Student: What is the target?

Tutor: It is a DUF2188 family protein from a Chitinophaga species, or possibly one domain of that protein. The target sequence is: MPWYNGDYPPSYKNKPVKVRNKAVEIANALLAEGMPEGVAIATGLKRARETFSNKNANKSRKKPLSTKRSRAKSDDEDSHV

Student: The binder is a nanobody, numbered sequentially along its chain. Where does it sit, given this starting sequence: QVQLVESGGGLVQAGGSLRLSCGASGTISDLDATGWYRQASGKQRELVASIFINGMTTYADSVKGRFTISRDNAKNTVYLQMNSLKPEDTAVYYCKALDTGGIRAKSYWGQGTQVTVSS

Here is the predicted structure of the unmutated complex.
């Protein structure tokens, strides 16, 4: 089941808000692509942690929307979507 | 601007095979999920198959055992091998990609490639 309006899987309850919100976003997107719920929950959290652990790293890959806009303080979760 | 480009569509006899390719143009190269959707004339677009960054795959019931999705990570390209094709597989096939590696999740769609299966 997708999570909306601040809801989240129980396994996310003790995660920092930024990580939790991103994990929910990712999990919901993976569910829409057909991923089973348990796997989507686990994958969403893993990917969210990676996002905030490696956010400043210069990747060897190109990104379509490299952080050129609003890269400032809160280029983490809310100003992009 | 990132674009997905499908190729490999065409006309084929029932029972035949085709392989579709979906390559990314631009800056996207780390896809959390890539899938194939299809839309027959006058019908809703439906998910056919997905492959996820962790290697998991899913298939619509109507194509299980006949279609195989696969990925070449070095080329950031996803393939759909379609075997034992039936006239009801006739549709425009679209590639869709999900990229959650940045601060925001993004979905991308290709332009579509026509697959026509004649009896």

Tutor: It faces the target's helical residues Lys22, Glu25, Ile26, Ala29, Leu30, Glu33 and Arg47, and the loop from Gly34 to Pro36. All structures and binding changes here are computed, not measured. Each mutant is compared with the incumbent, the best design so far.

Student: What does R104D in CDR3 do?

Tutor: Predicted affinity is about the same, so the incumbent stays. Arg104 only grazes the target's Lys22 and Glu25. Aspartate puts a like charge near Glu25 at no evident cost, suggesting that charge matters little here.

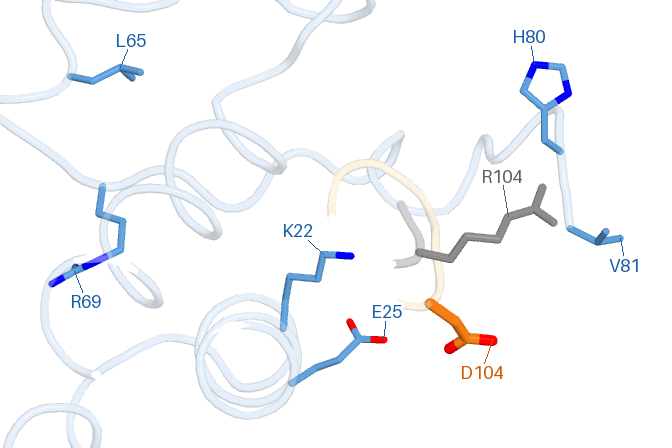
R104D beside target Lys22 and Glu25, with the old side chain gray, the new one orange and target residues blue. Only one of the repeated predictions is pictured each time, with dashes for its possible hydrogen bonds; the description keeps to bonds found in a majority of the models.

Student: What about T27V and L31I in CDR1, with K106D in CDR3?

Tutor: This mutant ranks worse and is dropped. None of the original residues holds a steady contact, and of the new ones only Ile31 brushes the target, at Pro64. The pose shifts, bringing the binder's Ile28 against target Leu65 and its Asp30 and Asp32 against target Arg47. These contacts don't explain the decline.

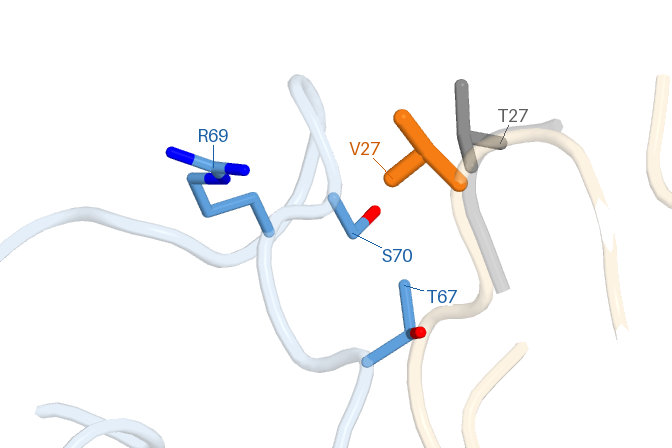
T27V near target Thr67, Arg69 and Ser70, with the old binder laid onto the new pose.

Student: And M56I in CDR2 with T100D in CDR3?

Tutor: Predicted affinity is far lower, and the binder has no reliable placement. In the incumbent, Met56 rests on the target's Met35 and Pro36, and Thr100 on its Ile26. A charge against that hydrophobic isoleucine could be costly, but either mutation may be responsible.

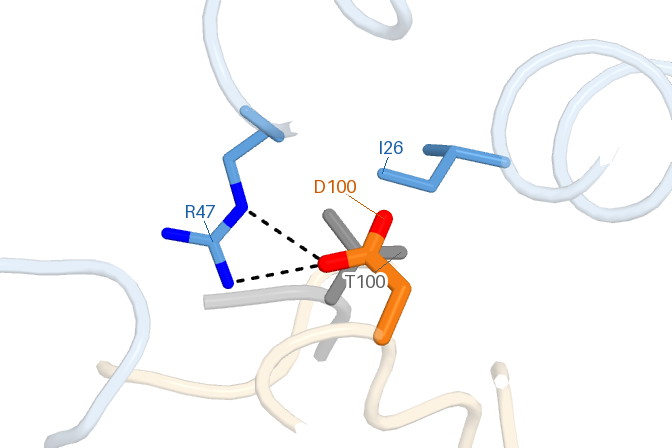
T100D with target Ile26 and Arg47.

Student: How does G102E in CDR3 fare?

Tutor: It ranks about level and isn't kept. Glycine and glutamate both hydrogen-bond to the target's Lys22 through their backbone, an interaction that needs no particular side chain.

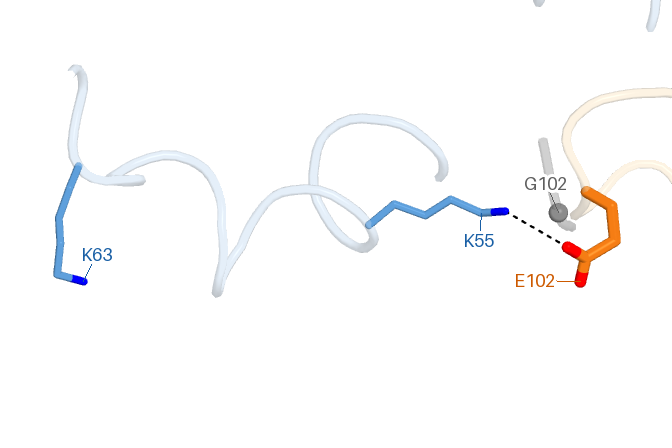
G102E with target Lys55 and Lys63.

Student: What happens with L98Y, also in CDR3?

Tutor: It is predicted to weaken binding greatly, leaving the pose uncertain. Leu98 lies against the target's Ala29. A small helix residue lets a partner approach closely, and that space probably cannot take tyrosine's ring and hydroxyl.

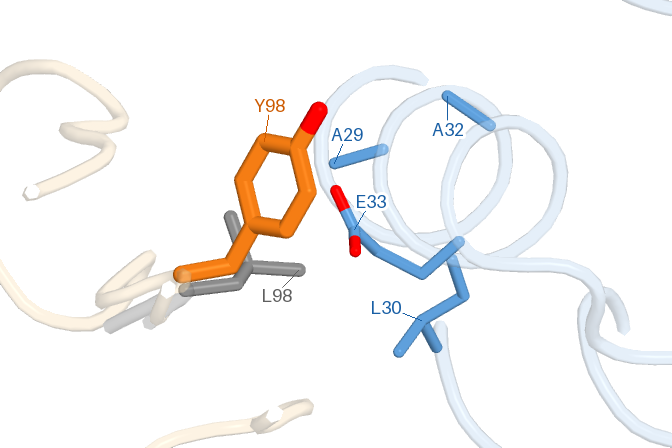
L98Y laid onto the earlier design's pose, near target Ala29, Leu30, Ala32 and Glu33.

Student: Suppose we combine S29E in CDR1 and F52N in CDR2?

Tutor: The pair ranks far worse, with no trustworthy pose. Ser29 has no steady contact, whereas Phe52 covers the target's Leu30, Glu33 and Met35. Putting a small polar amide on that largely hydrophobic patch is the likelier cause, though it isn't tested alone.

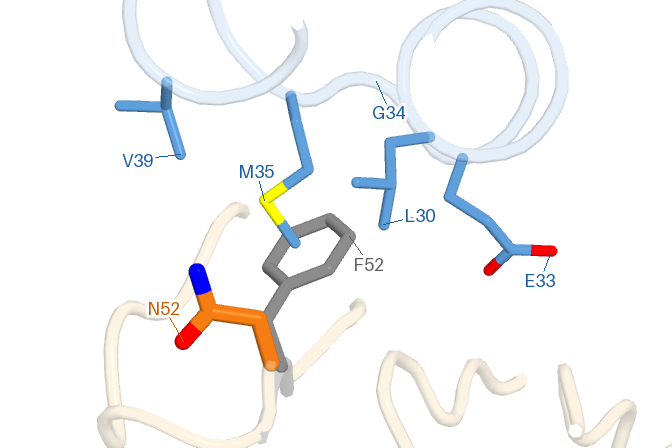
F52N with target Leu30, Glu33 and Met35.

Student: What of T34I in CDR1 with M56A?

Tutor: Predicted affinity is lower. Binder position 34 makes no steady contact before or after. Ala56 gives up methionine's hold on the target's Met35 and Pro36, and the binder's Ala105 stops packing against target Glu25. Alanine may be too short to reach the loop, although T34I could contribute.

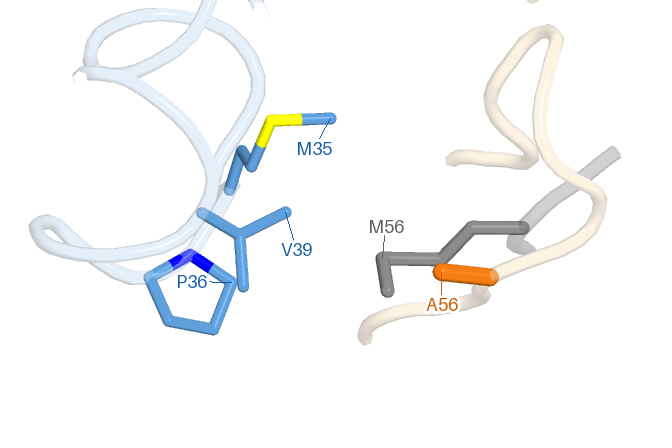
M56A with target Met35, Pro36 and Val39.

Student: And F52L alone?

Tutor: That is predicted to weaken binding. Leucine keeps the target's Met35 but loses Leu30 and Glu33. The pose shifts, and the binder's Ser50 trades its hydrogen bond to the Glu33 backbone for another to the same residue. Hydrophobicity alone seems insufficient, as the broad ring covers more of this patch.

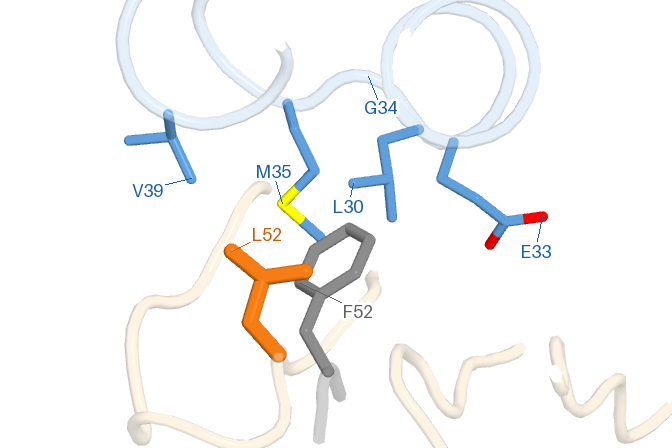
F52L with target Leu30, Glu33 and Met35.

Student: What does D32K in CDR1 do?

Tutor: It ranks far worse, and no dependable pose emerges. The binder's Asp32 forms a salt bridge with the target's Arg47. Lysine would replace that attraction with repulsion between positive charges, a plausible reason for so large a loss.

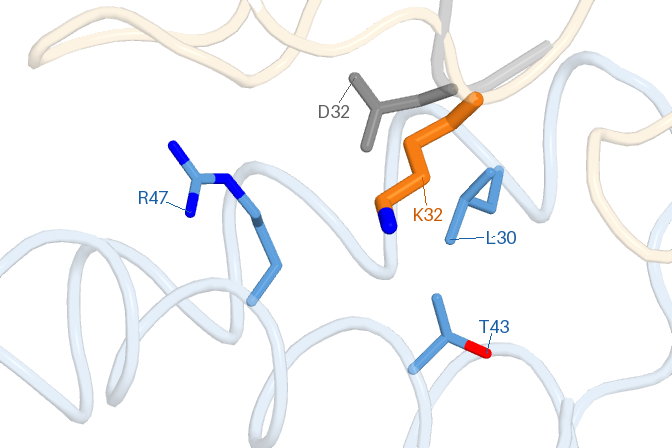
D32K with target Leu30, Thr43 and Arg47.

Student: How about I53F in CDR2?

Tutor: Predicted affinity is essentially unchanged. Ile53 skims the target's Arg47, while phenylalanine settles against its Thr43. The new contact brings no clear benefit, so the starting design remains the incumbent.

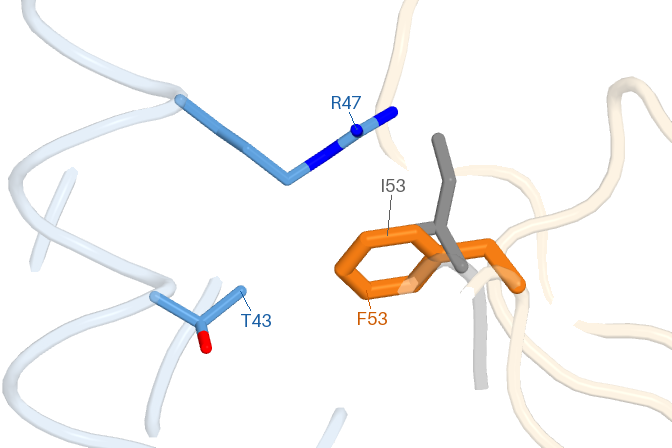
I53F with target Thr43 and Arg47.

Student: What comes of M56L with R104S?

Tutor: Together they are predicted to strengthen binding, and this mutant becomes the incumbent. Leu56 packs against the target's Met35, though not Pro36, and Ser104 grazes its Lys22 and Glu25 just as arginine does. Leucine may offer a less flexible hydrophobic fit than methionine, but the contacts show no obvious gain, and neither mutation can be credited alone.

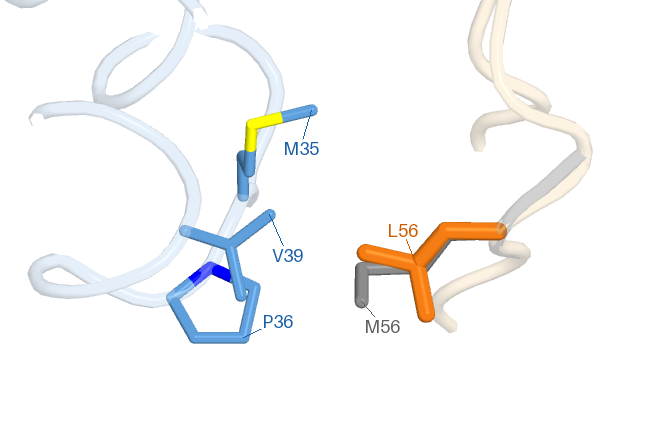
M56L with target Met35, Pro36 and Val39.

Student: What about A33I in CDR1, with G101S and A105L in CDR3?

Tutor: This combination ranks far worse. The binder's Ile33 still meets the target's Glu33, and Ser101 brushes target Thr51 as well as Arg47. Leu105 touches target Glu25 but loses alanine's backbone hydrogen bond to it. The binder's Asp32 gains packing with Arg47, yet its Ser50 and Phe52 lose their contacts with Glu33. Extra bulk may disturb the fit around that glutamate, though the culprit isn't isolated.

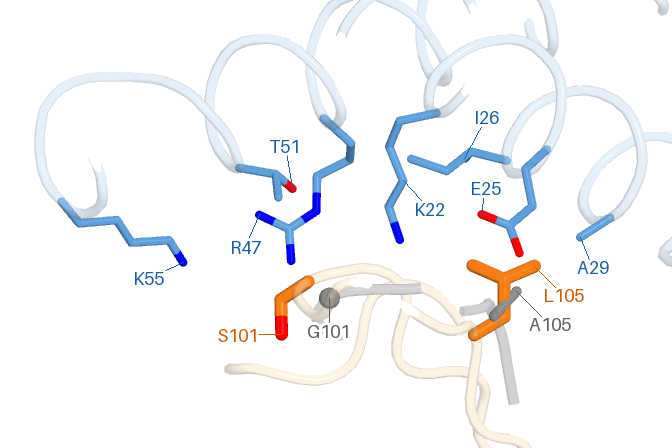
A105L and G101S with target Glu25, Arg47 and Thr51.

Student: And L98P with S104G?

Tutor: They are predicted to weaken binding sharply, and the pose becomes unreliable. Leu98's packing on the target's Ala29 is at stake, whereas Ser104 hardly touches the target. Proline restricts the backbone and glycine loosens it, so either could also reshape CDR3.

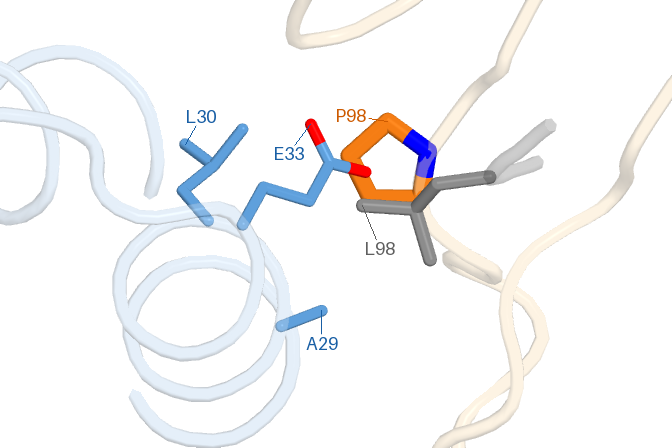
L98P with target Ala29, Leu30 and Glu33.

Student: How does A105F fare?

Tutor: Predicted affinity is lower. The ring spreads over the target's Lys22, Glu25, Ile26 and Ala29, but the backbone hydrogen bond to Glu25 goes, as does one that the incumbent's Thr100 makes to Lys22. Perhaps the ring is too bulky for CDR3 to sit well. More contact need not mean a better fit.

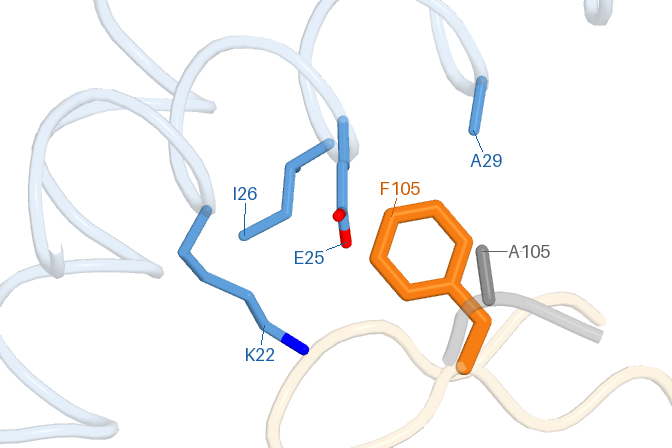
A105F with target Lys22, Glu25, Ile26 and Ala29.

Student: What does I53L do?

Tutor: It ranks about the same and is not adopted. In this incumbent Ile53 has no steady contact, and leucine merely brushes the target's Arg47. As with phenylalanine, the position looks peripheral.

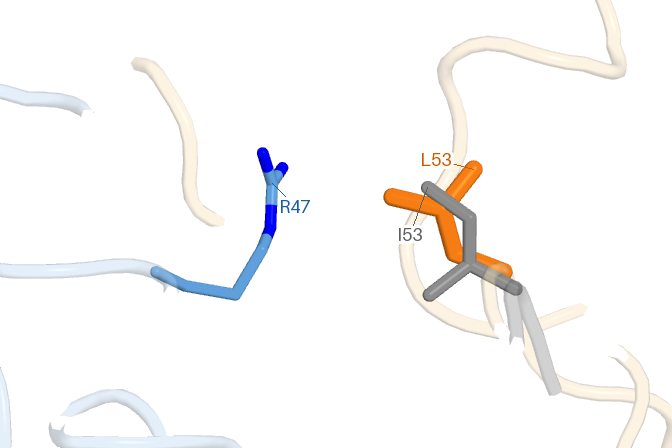
I53L with target Arg47.

Student: What if I53V and N54S in CDR2 come with T100K?

Tutor: Predicted affinity is much lower. Position 53 stays clear of the target, and Ser54 loses asparagine's faint contacts with target Met35, Val39 and Thr43. Lys100 keeps the backbone bond to target Lys22 and packs on Ala29 as well as Ile26. A positive charge may sit poorly on this hydrophobic spot near Arg47, but the contacts don't settle the cause.

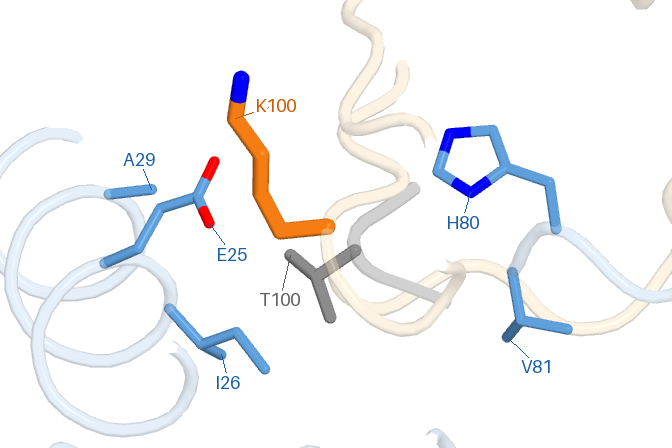
T100K near target Glu25, Ile26 and Ala29, with the old binder laid onto the new pose.

Student: How about I103L, S104D and A105I, all in CDR3?

Tutor: This mutant ranks better and takes over as the incumbent. Leu103 preserves the backbone hydrogen bond to the target's Lys22, which Asp104 only grazes. Ile105 extends beyond target Glu25 to Ile26 and Ala29. The backbone bonds from positions 105 and 100 disappear, as with A105F, so their loss alone cannot explain that mutant's decline. Isoleucine's compact, branched shape may suit the helix better than a ring, but the credit belongs to the group.

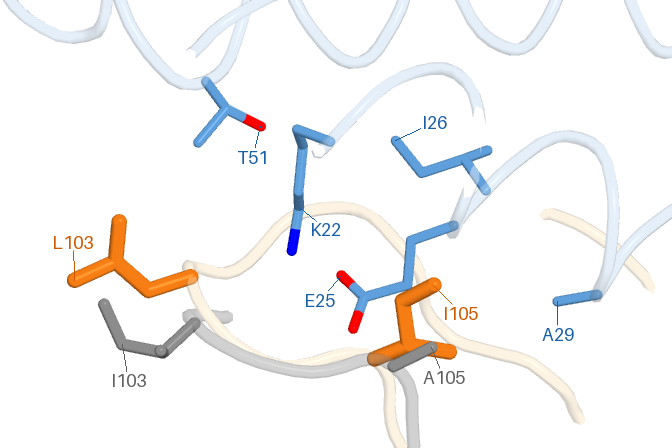
A105I and I103L with target Lys22, Glu25, Ile26 and Ala29.

Student: And T100V?

Tutor: It is predicted to strengthen binding, and is kept. In the incumbent, Thr100 packs on the target's Ile26 and hydrogen-bonds to its Arg47. Valine swaps the hydroxyl for a methyl group and packs against both, while the binder's Thr58 gains contact with target Gly34. The spot apparently prefers a nonpolar group of similar shape, even at the price of a hydrogen bond, which also fits the poor results of the mutants carrying aspartate or lysine there.

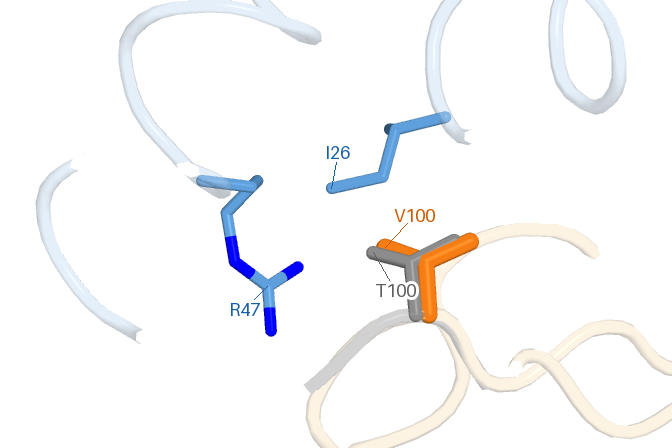
T100V with target Ile26 and Arg47.

Student: Which design is best overall?

Tutor: The one just reached, which carries M56L, T100V, I103L, R104D and A105I relative to the start. Its predicted affinity is far higher, and its interface is modelled with confidence. Its sequence is: QVQLVESGGGLVQAGGSLRLSCGASGTISDLDATGWYRQASGKQRELVASIFINGLTTYADSVKGRFTISRDNAKNTVYLQMNSLKPEDTAVYYCKALDVGGLDIKSYWGQGTQVTVSS

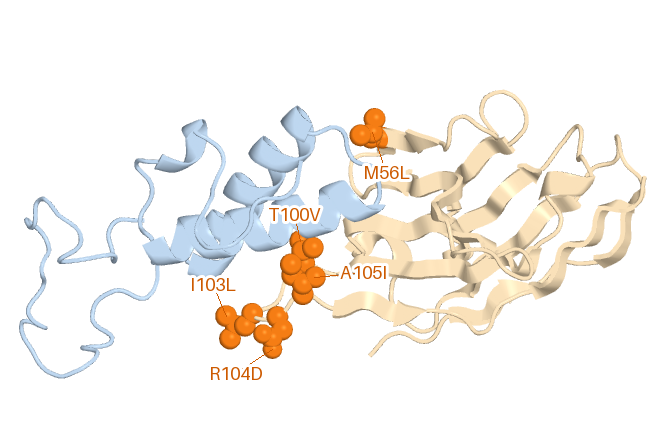
The whole final complex, target pale blue and binder pale orange, with side chains that differ from the start as orange spheres.

Student: So what does this target want from a binder?

Tutor: The predictions favor hydrophobic side chains of the right size around a few polar anchors. The binder's Asp32 supplies an acid for target Arg47. Target Glu33 is held by a salt bridge from Lys96, hydrogen bonds from Tyr37 and Ser50, and packing from the binder's Ala33 and Leu47. The backbone at binder positions 102 and 103 hydrogen-bonds to target Lys22.

For packing, they favor the aromatic Phe52 over target Leu30 and Met35, Leu98 on target Ala29, and the small, nonpolar Val100 on target Ile26 and Arg47. Leu56 at the target's loop and Ile105 along its helix belong to the best design too, though each arrives with other mutations. Binder positions 53 and 104, and the side chain at 102, look tolerant.

They argue against a positive charge at binder position 32, a smaller residue at 52, and a ring at 98 or 105. Less certainly, since those mutants combine changes, they also disfavor a charge at 100, proline at 98 and alanine at 56.